The target is a DUF732 domain-containing protein from Streptomyces, possibly just one domain of it.

Target sequence: MDIGAAEKATGIPPEPTVAKRAELLRALAAANPDIVKYENKAVDAARNQCSAVNGGAQRLDWLAAQRFTYKDVTTSEAQGKQINQALKGLGFCKV

Starting nanobody: QVQLVESGGGLVQPGRSLRLSCAASGYAFSSYDMAWYRQAPGKQRELVASILTNGNTNYADSVKGRFTISRDNGKNTVYLQMNSLKPEDTAVYYCNVWFILYWGQGTQVTVSS

Here is the predicted structure of the unmutated complex.
Amino acid sequence: MDIGAAEKATGIPPEPTVAKRAELLRALAAANPDIVKYENKAVDAARNQCSAVNGGAQRLDWLAAQRFTYKDVTTSEAQGKQINQALKGLGFCKV
Amino acid sequence: QVQLVESGGGLVQPGRSLRLSCAASGYAFSSYDMAWYRQAPGKQRELVASILTNGNTNYADSVKGRFTISRDNGKNTVYLQMNSLKPEDTAVYYCNVWFILYWGQGTQVTVSS
């Protein structure tokens, strides 16, 4: 299985276009502005959160909080909820 | 092609330690969450530990405080340090990219007197 097939099987969207990336980062910053201190990590985190969204994971808001907590960035479960709502509203996790 | 190869299993007495390794290839390892699962005979496969791309870890209650998952992105390798092993830990252990239903051969861990 090549990497593209693995991404499709997990429900992880491909690397976003420049425009989609900018839109994503604005939405993440609205939930927690500290997230965008590490933009590449934030994009990777959003892509990986989609595997949980598409895979039917329980406690999505808690998992988002864990995923977007990194180094000096702390993301609460309430902010994780906002992130999940933003991913849905943007259609970011559509594969 | 994605390949995940588990190693480090064996037969050990209760209370001893083992360190499992999972060598990954064929994908951008550092961009994906990783997990260890185990399956005992006659039981369903269960999540043991997971490690996110940011390094944050999660554990099944039955292994908390005894097992440690870690990753080395430079070596494309995930580890499971298993301390204070109990007979109940006897199982085949599998690593995978978290939420992907792809299973290799696994590595057998047997904890017995």
């Amino acid at each position: 299985m090549d990497i593209g097939a693995a991404e499709k099987a997990t429900g992880i969207p491909p690397e976003p276009t420049v425009a989609k990336r900018a839109e994503l980062l604005r939405a993440l910053a609205a939930a927690n502005p500290d997230i965008v201190k590490y933009e590449n990590k934030a994009v990777d985190a959003a892509r990986n959160q989609c595997s949980a969204v598409n895979g039917g994971a329980q406690r999505l808001d808690w998992l988002a909080a864990q995923r977007f907590t990194y180094k000096d960035v702390t993301t609460s479960e309430a902010q994780g909820k906002q992130i999940n709502q933003a991913l849905k509203g943007l259609g970011f996790c559509k594969v | 092609q994605v390949q995940l190869v588990e190693s480090g299993g064996g037969l050990v007495q209760p209370g001893r330690s083992l360190r499992l390794s999972c060598a990954a290839s064929g994908y951008a390892f550092s961009s994906y969450d990783m997990a260890w699962y185990r399956q005992a005979p006659g039981k369903q496969r269960e999540l043991v530990a997971s490690i996110l791309t940011n390094g944050n870890t999660n554990y099944a209650d039955s292994v908390k405080g005894r097992f440690t998952i870690s990753r080395d992105n430079g070596k494309n390798t995930v580890y499971l340090q298993m301390n204070s092993l109990k007979p109940e830990d006897t199982a085949v252990y599998y690593c995978n990219v978290w939420f992907i239903l792809y299973w290799g051969q696994g590595t057998q861990v047997t904890v017995s007197s």

Every structure and outcome here is computed, so it is a prediction, rather than a laboratory measurement, that decides how each candidate fares.

## Candidate 1: Y32E

We begin in the nanobody's CDR1, numbering residues sequentially rather than by an antibody scheme. Y32E replaces a tyrosine that rests against the target's Ile3, Glu7 and Ile12 and hydrogen-bonds to Glu7. Benchmarked against the parent, our best design so far, this candidate ranks lower for predicted binding. It cannot be placed reliably on the target. Glutamate probably gives up the ring's hydrophobic contact while bringing a negative charge near the target's Glu7.

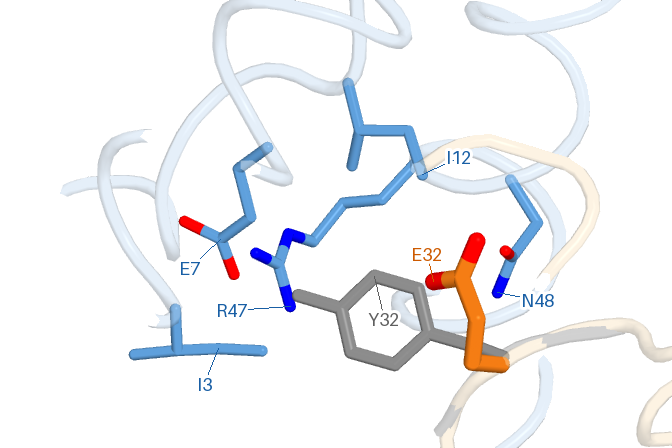
Y32E laid onto the parent's pose, with the old side chain gray, the new one orange, and target residues including Ile3, Glu7 and Ile12 blue. These views use one predicted model apiece and draw its polar contacts as dashes; a bond that most other predictions lack is treated as absent in the text.

## Candidate 2: G26D

G26D changes a CDR1 glycine that just grazes the target's Ile3. The predicted consequence is weakened binding, with no dependable docked structure. So faint a contact explains little, but glycine allows backbone shapes that other residues resist, and the loop may need one.

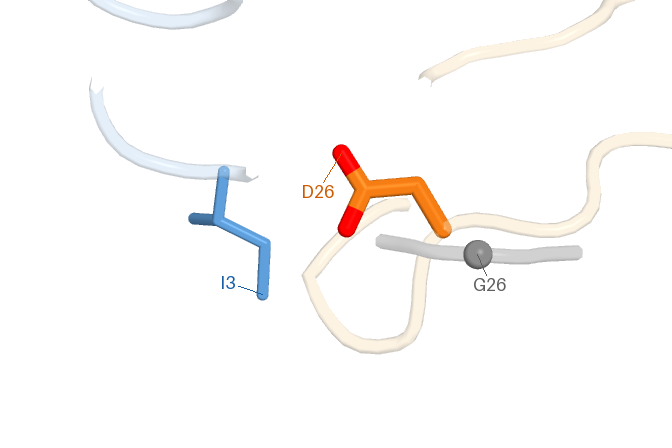
G26D beside the target's Ile3.

## Candidate 3: S31V

S31V alters a CDR1 serine whose backbone hydrogen-bonds to the target's Asn48. Taken on its own, it appears neutral for predicted binding, and we keep the parent. Valine only brushes the target's Ile12 and Asn48, and the binder's Tyr32 loses touch with the target's Ile3. Serine's side chain seems to contribute little here.

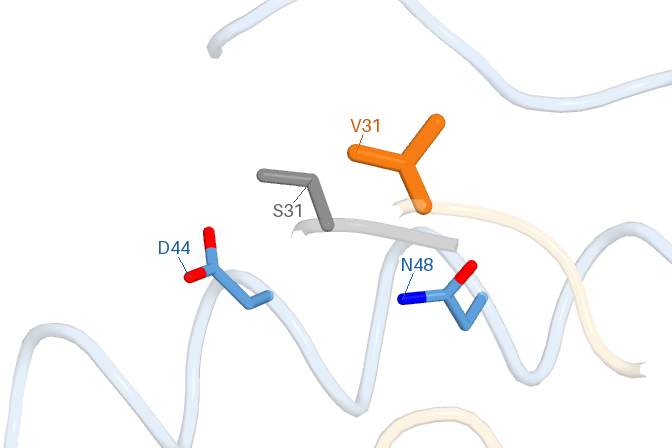
S31V with the target's Asp44 and Asn48.

## Candidate 4: N54E

Now to CDR2. N54E replaces an asparagine that hydrogen-bonds to the target's backbone at Gln66, Arg67 and Thr69 and leans on its Tyr70. Carrying this change, the modelled complex appears less stable than the parent's, and its arrangement is uncertain. An amide can donate hydrogen bonds to backbone carbonyls, whereas the longer, charged glutamate cannot, which may account for the loss.

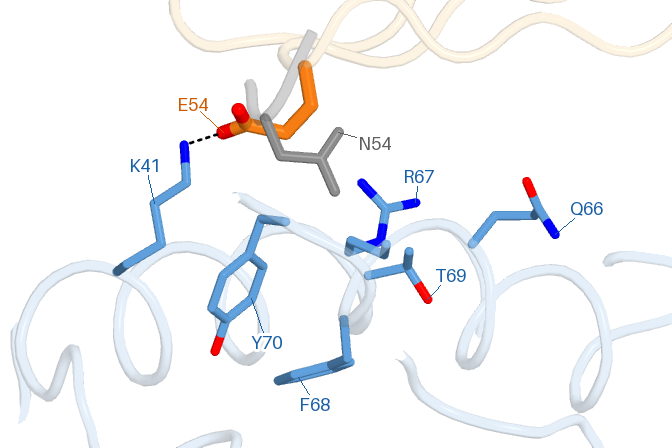
N54E near the target's Lys41 and the stretch from Gln66 to Tyr70.

## Candidate 5: G26R

G26R puts arginine in place of the CDR1 glycine that lightly touches the target's Ile3. Against the parent, it ranks lower for predicted binding, and no clear binding mode emerges. Both charges have now cost something here, which suggests that the loss of glycine itself is what matters.

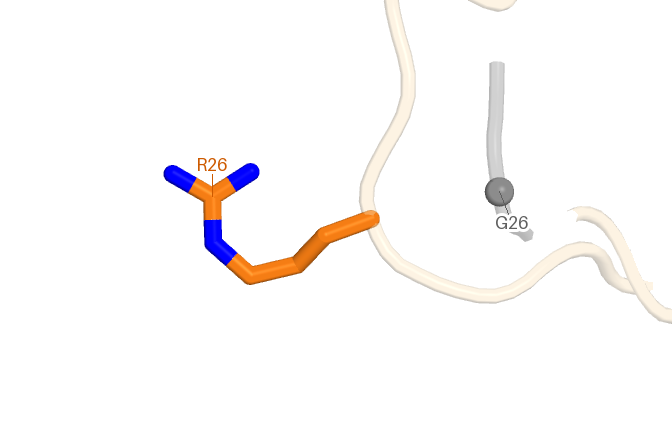
G26R laid onto the parent's pose, with no target residue close enough to draw.

## Candidate 6: D33E/N54F/F99M

D33E/N54F/F99M reaches into every CDR. The binder's Asp33 forms a salt bridge with the target's Arg67, Asn54 bonds to the nearby target backbone, and Phe99 lies against the target's Ser51, Ala52 and Ala57. The expected consequence is weakened binding. The pose is unreliable, and we cannot apportion blame among a lengthened acid, a lost amide and a lost aromatic ring.

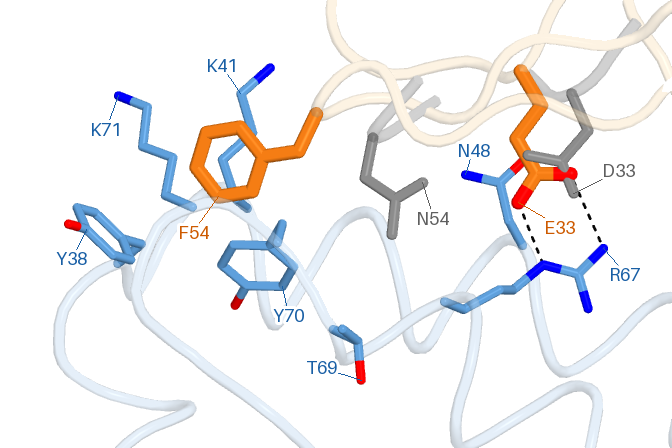
The N54F and D33E changes, with target residues including Asn48, Arg67, Thr69 and Tyr70.

## Candidate 7: D33L

D33L swaps the CDR1 aspartate that pairs with the target's Arg67 for leucine. By itself, it appears to disfavor predicted binding, and the nanobody finds no convincing placement. Leucine branches much as aspartate does, but it probably leaves the arginine facing a greasy group with no charge to balance its own.

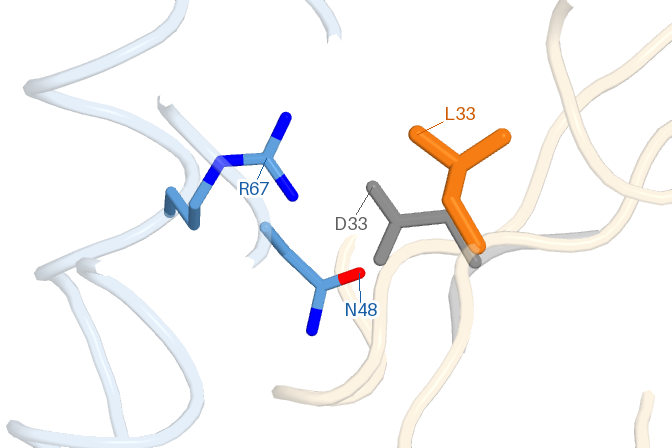
L33 of the D33L candidate, laid onto the parent's pose beside the target's Asn48 and Arg67.

## Candidate 8: L101G

L101G removes a CDR3 side chain that has no consistent contact with the target. With this change, the modelled complex appears far more stable than the parent's, and the candidate becomes our new parent. Glycine makes no lasting contact either, and the binder's Asn54 loses the target's Tyr70, so the contacts do not explain the gain. Perhaps a more flexible CDR3 seats its neighboring residues better.

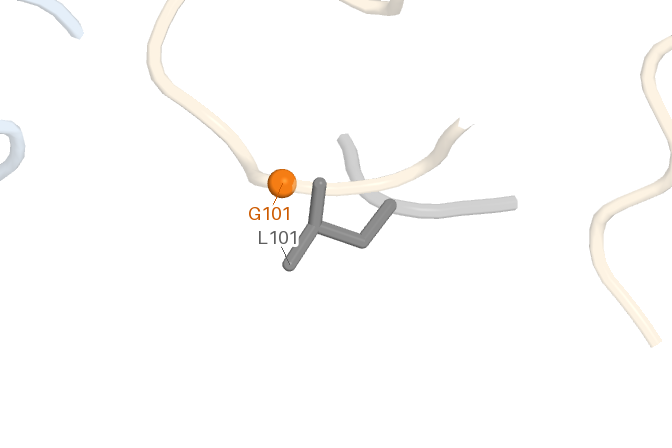
L101G, with no target residue near enough to draw.

## Candidate 9: N56I

N56I replaces a CDR2 asparagine that hydrogen-bonds to the target's backbone at Gln66 and Thr69. Benchmarked against the new parent, it ranks far lower for predicted binding, with no trustworthy pose. Isoleucine's side chain cannot make those bonds, and in this background apparently nothing compensates.

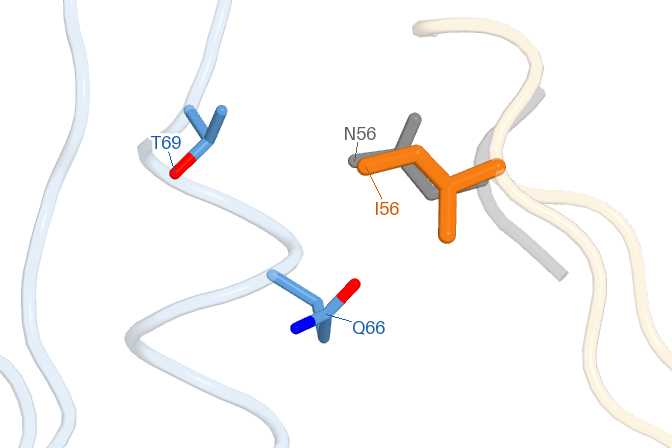
N56I beside the target's Gln66 and Thr69.

## Candidate 10: S31R

S31R changes the CDR1 serine, which in this parent only skims the target's Ile12 and Asn48. The predicted consequence is weakened binding. Yet arginine forms salt bridges with the target's Glu15 and Asp44, and its backbone bonds to Asn48. The binder's Asp33 also gains a backbone bond to that asparagine, and Val2 engages the target's Met1. The new charge does sit close to the target's Arg47, and repulsion may offset these gains, though the contacts do not settle the matter.

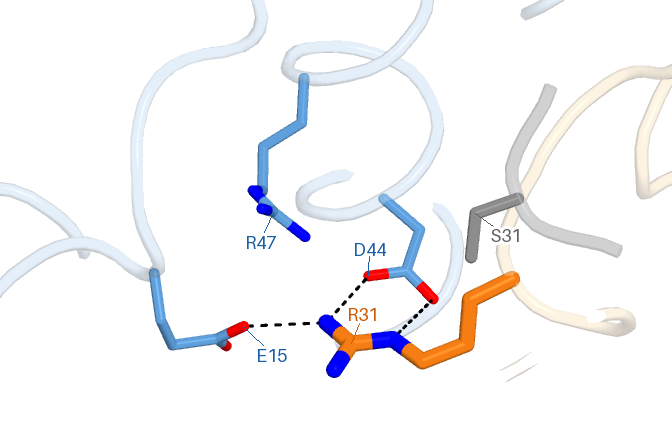
S31R among the target's Glu15, Asp44 and Arg47.

## Candidate 11: I100T

I100T alters a CDR3 isoleucine that currently sits against the target's Ser51. In isolation, it appears to leave predicted binding about where it is, so the parent stays. Threonine contacts the target's Thr10 instead. Both side chains are beta-branched, and one modest contact may simply be traded for another.

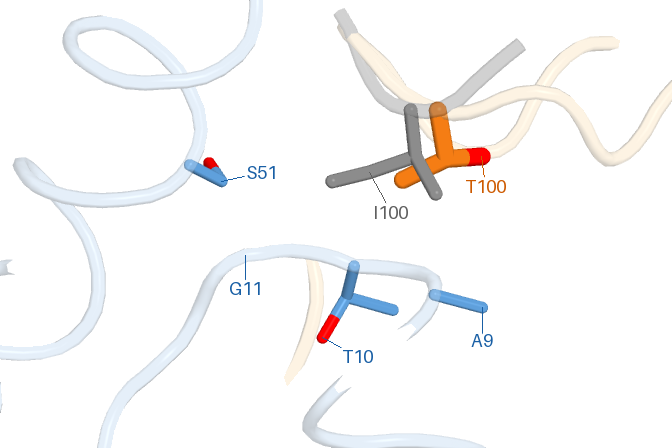
I100T with the target's Ala9, Thr10, Gly11 and Ser51.

## Candidate 12: N58K

N58K replaces a CDR2 asparagine nestled against the target's Trp62. Carrying lysine, the modelled complex appears much less stable than the parent's, and its geometry is in doubt. A compact, neutral amide may suit this spot beside the ring better than a long, charged side chain that is costly to take out of water.

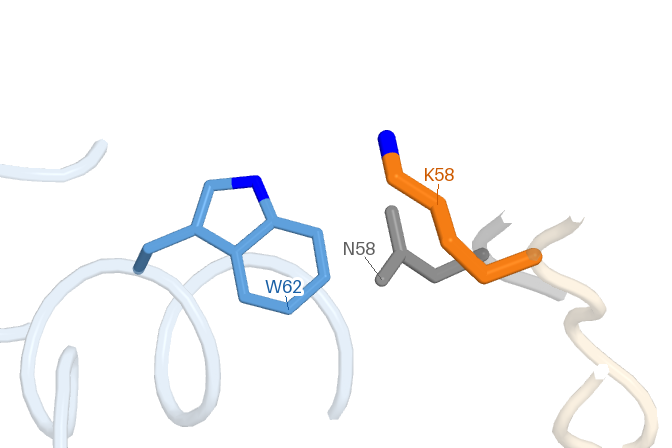
N58K next to the target's Trp62.

## Candidate 13: D33Q

D33Q turns the CDR1 aspartate, still salt-bridged to the target's Arg67, into glutamine. Set against the parent, it ranks far lower for predicted binding and cannot be docked with confidence. Glutamine can hydrogen-bond, but it is longer and uncharged. Together with the leucine result, this suggests that the position needs a well-placed negative charge.

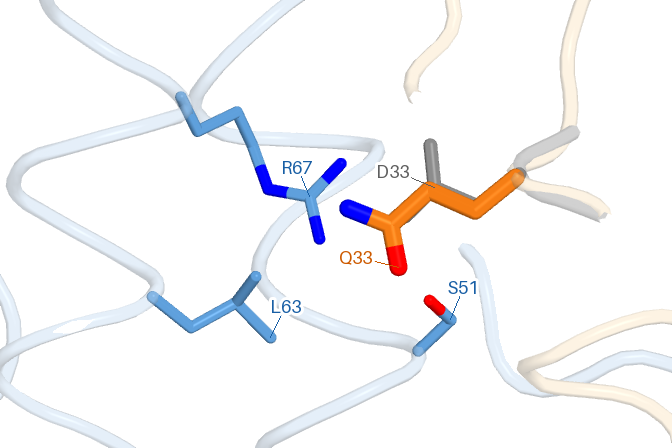
D33Q laid onto the parent's pose, near the target's Ser51, Leu63 and Arg67.

## Candidate 14: D33S/N56F/I100P

D33S/N56F/I100P changes the binder's partner for the target's Arg67, the asparagine bonded to the target's Gln66 and Thr69 backbone, and the isoleucine against the target's Ser51. The expected consequence is greatly weakened binding, with no settled pose. Losing the salt bridge could be enough, but the missing amide or a proline constraining CDR3 could also contribute.

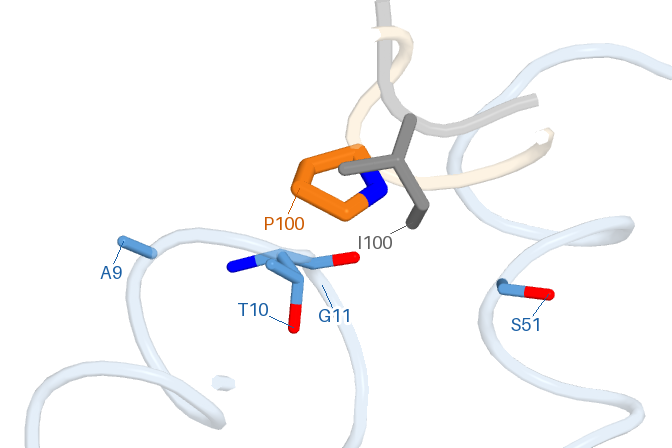
The I100P change laid onto the parent's pose, with the target's Ala9, Thr10, Gly11 and Ser51.

## Candidate 15: N54W

N54W replaces the CDR2 asparagine, which in this parent bonds to the target's backbone at Gln66 and Arg67. Alone, it appears to disfavor predicted binding strongly, and the nanobody's position becomes uncertain. A bulky indole probably cannot reproduce the close fit of a small amide where the target's helix gives way to a loop.

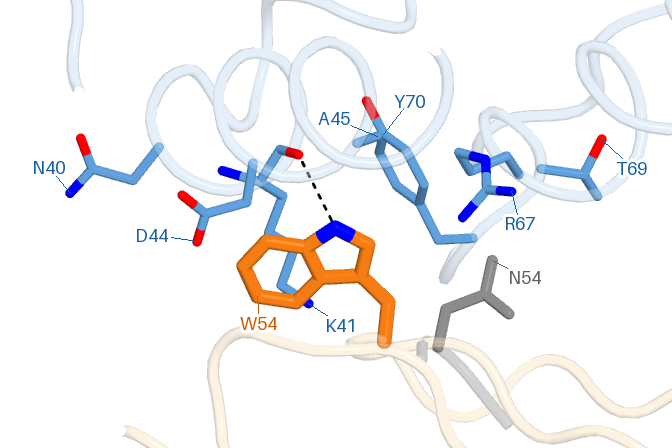
N54W with target residues including Lys41, Asp44, Arg67 and Tyr70.

## Candidate 16: Y32S/N54D/I100V

Y32S/N54D/I100V alters the binder's tyrosine on the target's Ile12, its asparagine bonded to the target's Gln66 and Arg67 backbone, and its isoleucine on the target's Ser51. With all three, the modelled complex appears far less stable than the parent's and has no well-defined arrangement. Serine removes a ring, and aspartate keeps asparagine's size but cannot donate hydrogen bonds. Either is a plausible cause, though none of these changes is tested separately.

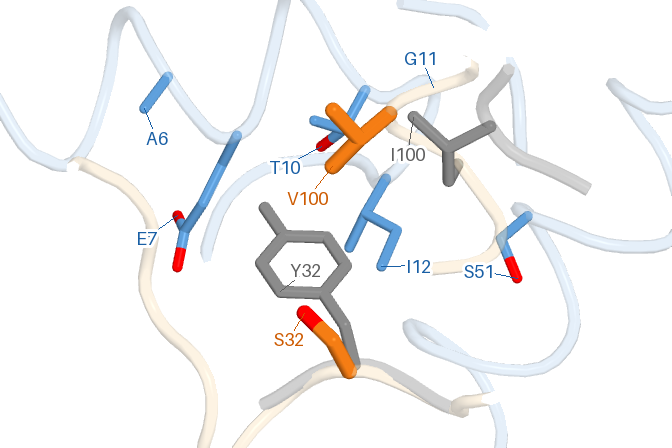
The I100V and Y32S changes laid onto the parent's pose, with target residues including Glu7, Thr10, Ile12 and Ser51.

## Candidate 17: N54Q

N54Q lengthens by one carbon the CDR2 amide that holds the target's Gln66 and Arg67 backbone. Compared with the parent, it ranks lower for predicted binding. Glutamine still bonds to the backbone of the target's Arg67 and rests against that residue, but the bond to Gln66 is gone. Reach seems to matter here as well as chemistry.

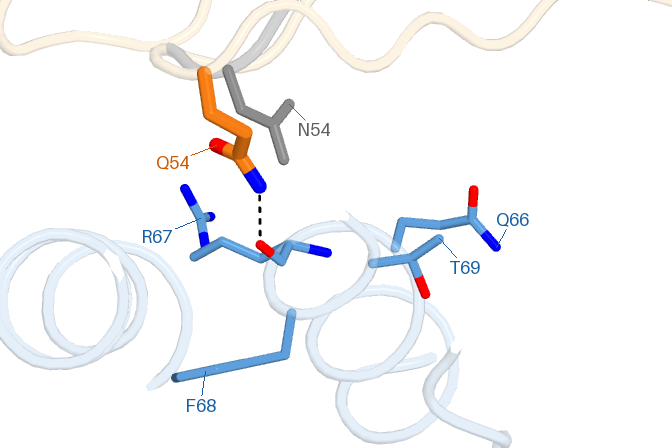
N54Q beside the target's Gln66, Arg67, Phe68 and Thr69.

## Candidate 18: A28T/S31R/N56I

A28T/S31R/N56I changes a CDR1 alanine with no regular target contact, the serine that skims the target's Ile12 and Asn48, and the asparagine bonded to the target's Gln66 and Thr69 backbone. The predicted consequence is strengthened binding, and this becomes the parent.

The binder's Thr28 makes no persistent contact. Arg31 again bridges to the target's Glu15 and Asp44, near Arg47, and bonds through its backbone to Asn48. Ile56 now lies against the target's Gln66 and Thr69. Elsewhere, the binder's Gln1 and Val2 gain hydrogen bonds to the target's Met1, and Asp33 to its Asn48, while Leu52 and Phe99 let go of its Leu63.

Remember that S31R and N56I each lower predicted binding alone, and A28T is never tried alone. The credit belongs to the combination, perhaps because a slightly shifted pose accommodates both arginine and isoleucine.

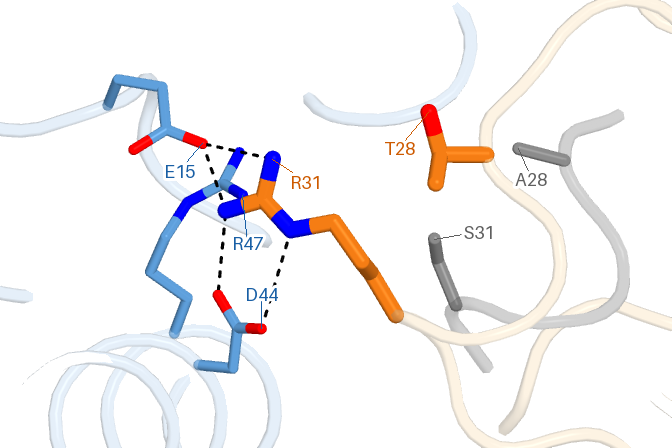
The S31R and A28T changes, with the target's Glu15, Asp44 and Arg47.

## Candidate 19: I100T

I100T comes up again, in a parent whose CDR3 isoleucine now touches the target's Thr10. As the sole change, it appears to favor predicted binding strongly, and we carry it forward. Threonine keeps the target's Thr10 and adds Ile12. The target's Asp2 gains a salt bridge from the binder's Arg31, plus a hydrogen bond and close contact from Tyr32, while the binder's Gln1 and Val2 give up their links to the target's Met1.

Why is this change neutral earlier? The smaller side chain may let the target's N-terminal segment settle against CDR1, which could pay off once Arg31 is there to meet it.

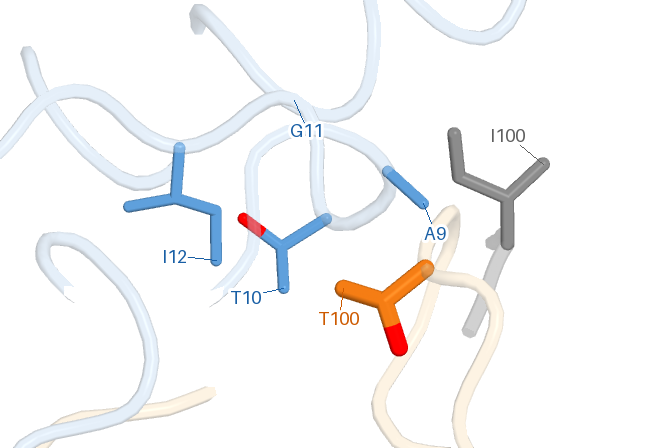
I100T with the target's Ala9, Thr10, Gly11 and Ile12.

## What this target wants

The best design carries A28T/S31R/N56I/I100T/L101G. Its predicted binding ranks far above the starting nanobody's, and its interface is modelled with confidence.

Final nanobody: QVQLVESGGGLVQPGRSLRLSCAASGYTFSRYDMAWYRQAPGKQRELVASILTNGITNYADSVKGRFTISRDNGKNTVYLQMNSLKPEDTAVYYCNVWFTGYWGQGTQVTVSS

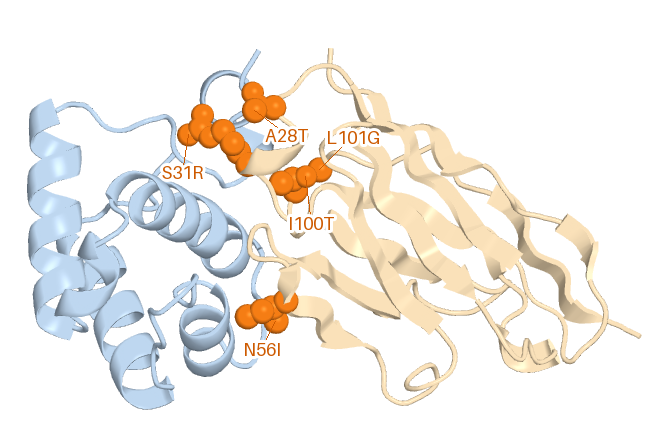
The whole final complex, with the target pale blue, the binder pale orange and the side chains that differ from the start as orange spheres.

In CDR1, the predictions favor aspartate at 33 for the target's Arg67, tyrosine at 32 against the target's Asp2, Ile3 and Ile12, and glycine at 26. In CDR2, they favor short, neutral amides at 54, for the target's backbone, and at 58, beside its Trp62.

In CDR3, they favor glycine at 101 and, in the final background, threonine at 100. The binder's Trp98 and Phe99 supply aromatic contact around the target's Leu63 and Ala52, and Tyr102 meets its Ile3, Glu7 and Thr10, though none of these is varied alone. Arginine at 31, facing the target's acidic residues, and isoleucine at 56 earn their places only when introduced together with threonine at 28.

The predictions argue against removing the charge at 33, putting an acid at 32 or either charge at 26, lengthening or charging 54, and placing lysine at 58. They also favor judging each change in its current parent, since the same side chain can fare quite differently once the rest of the binder has changed.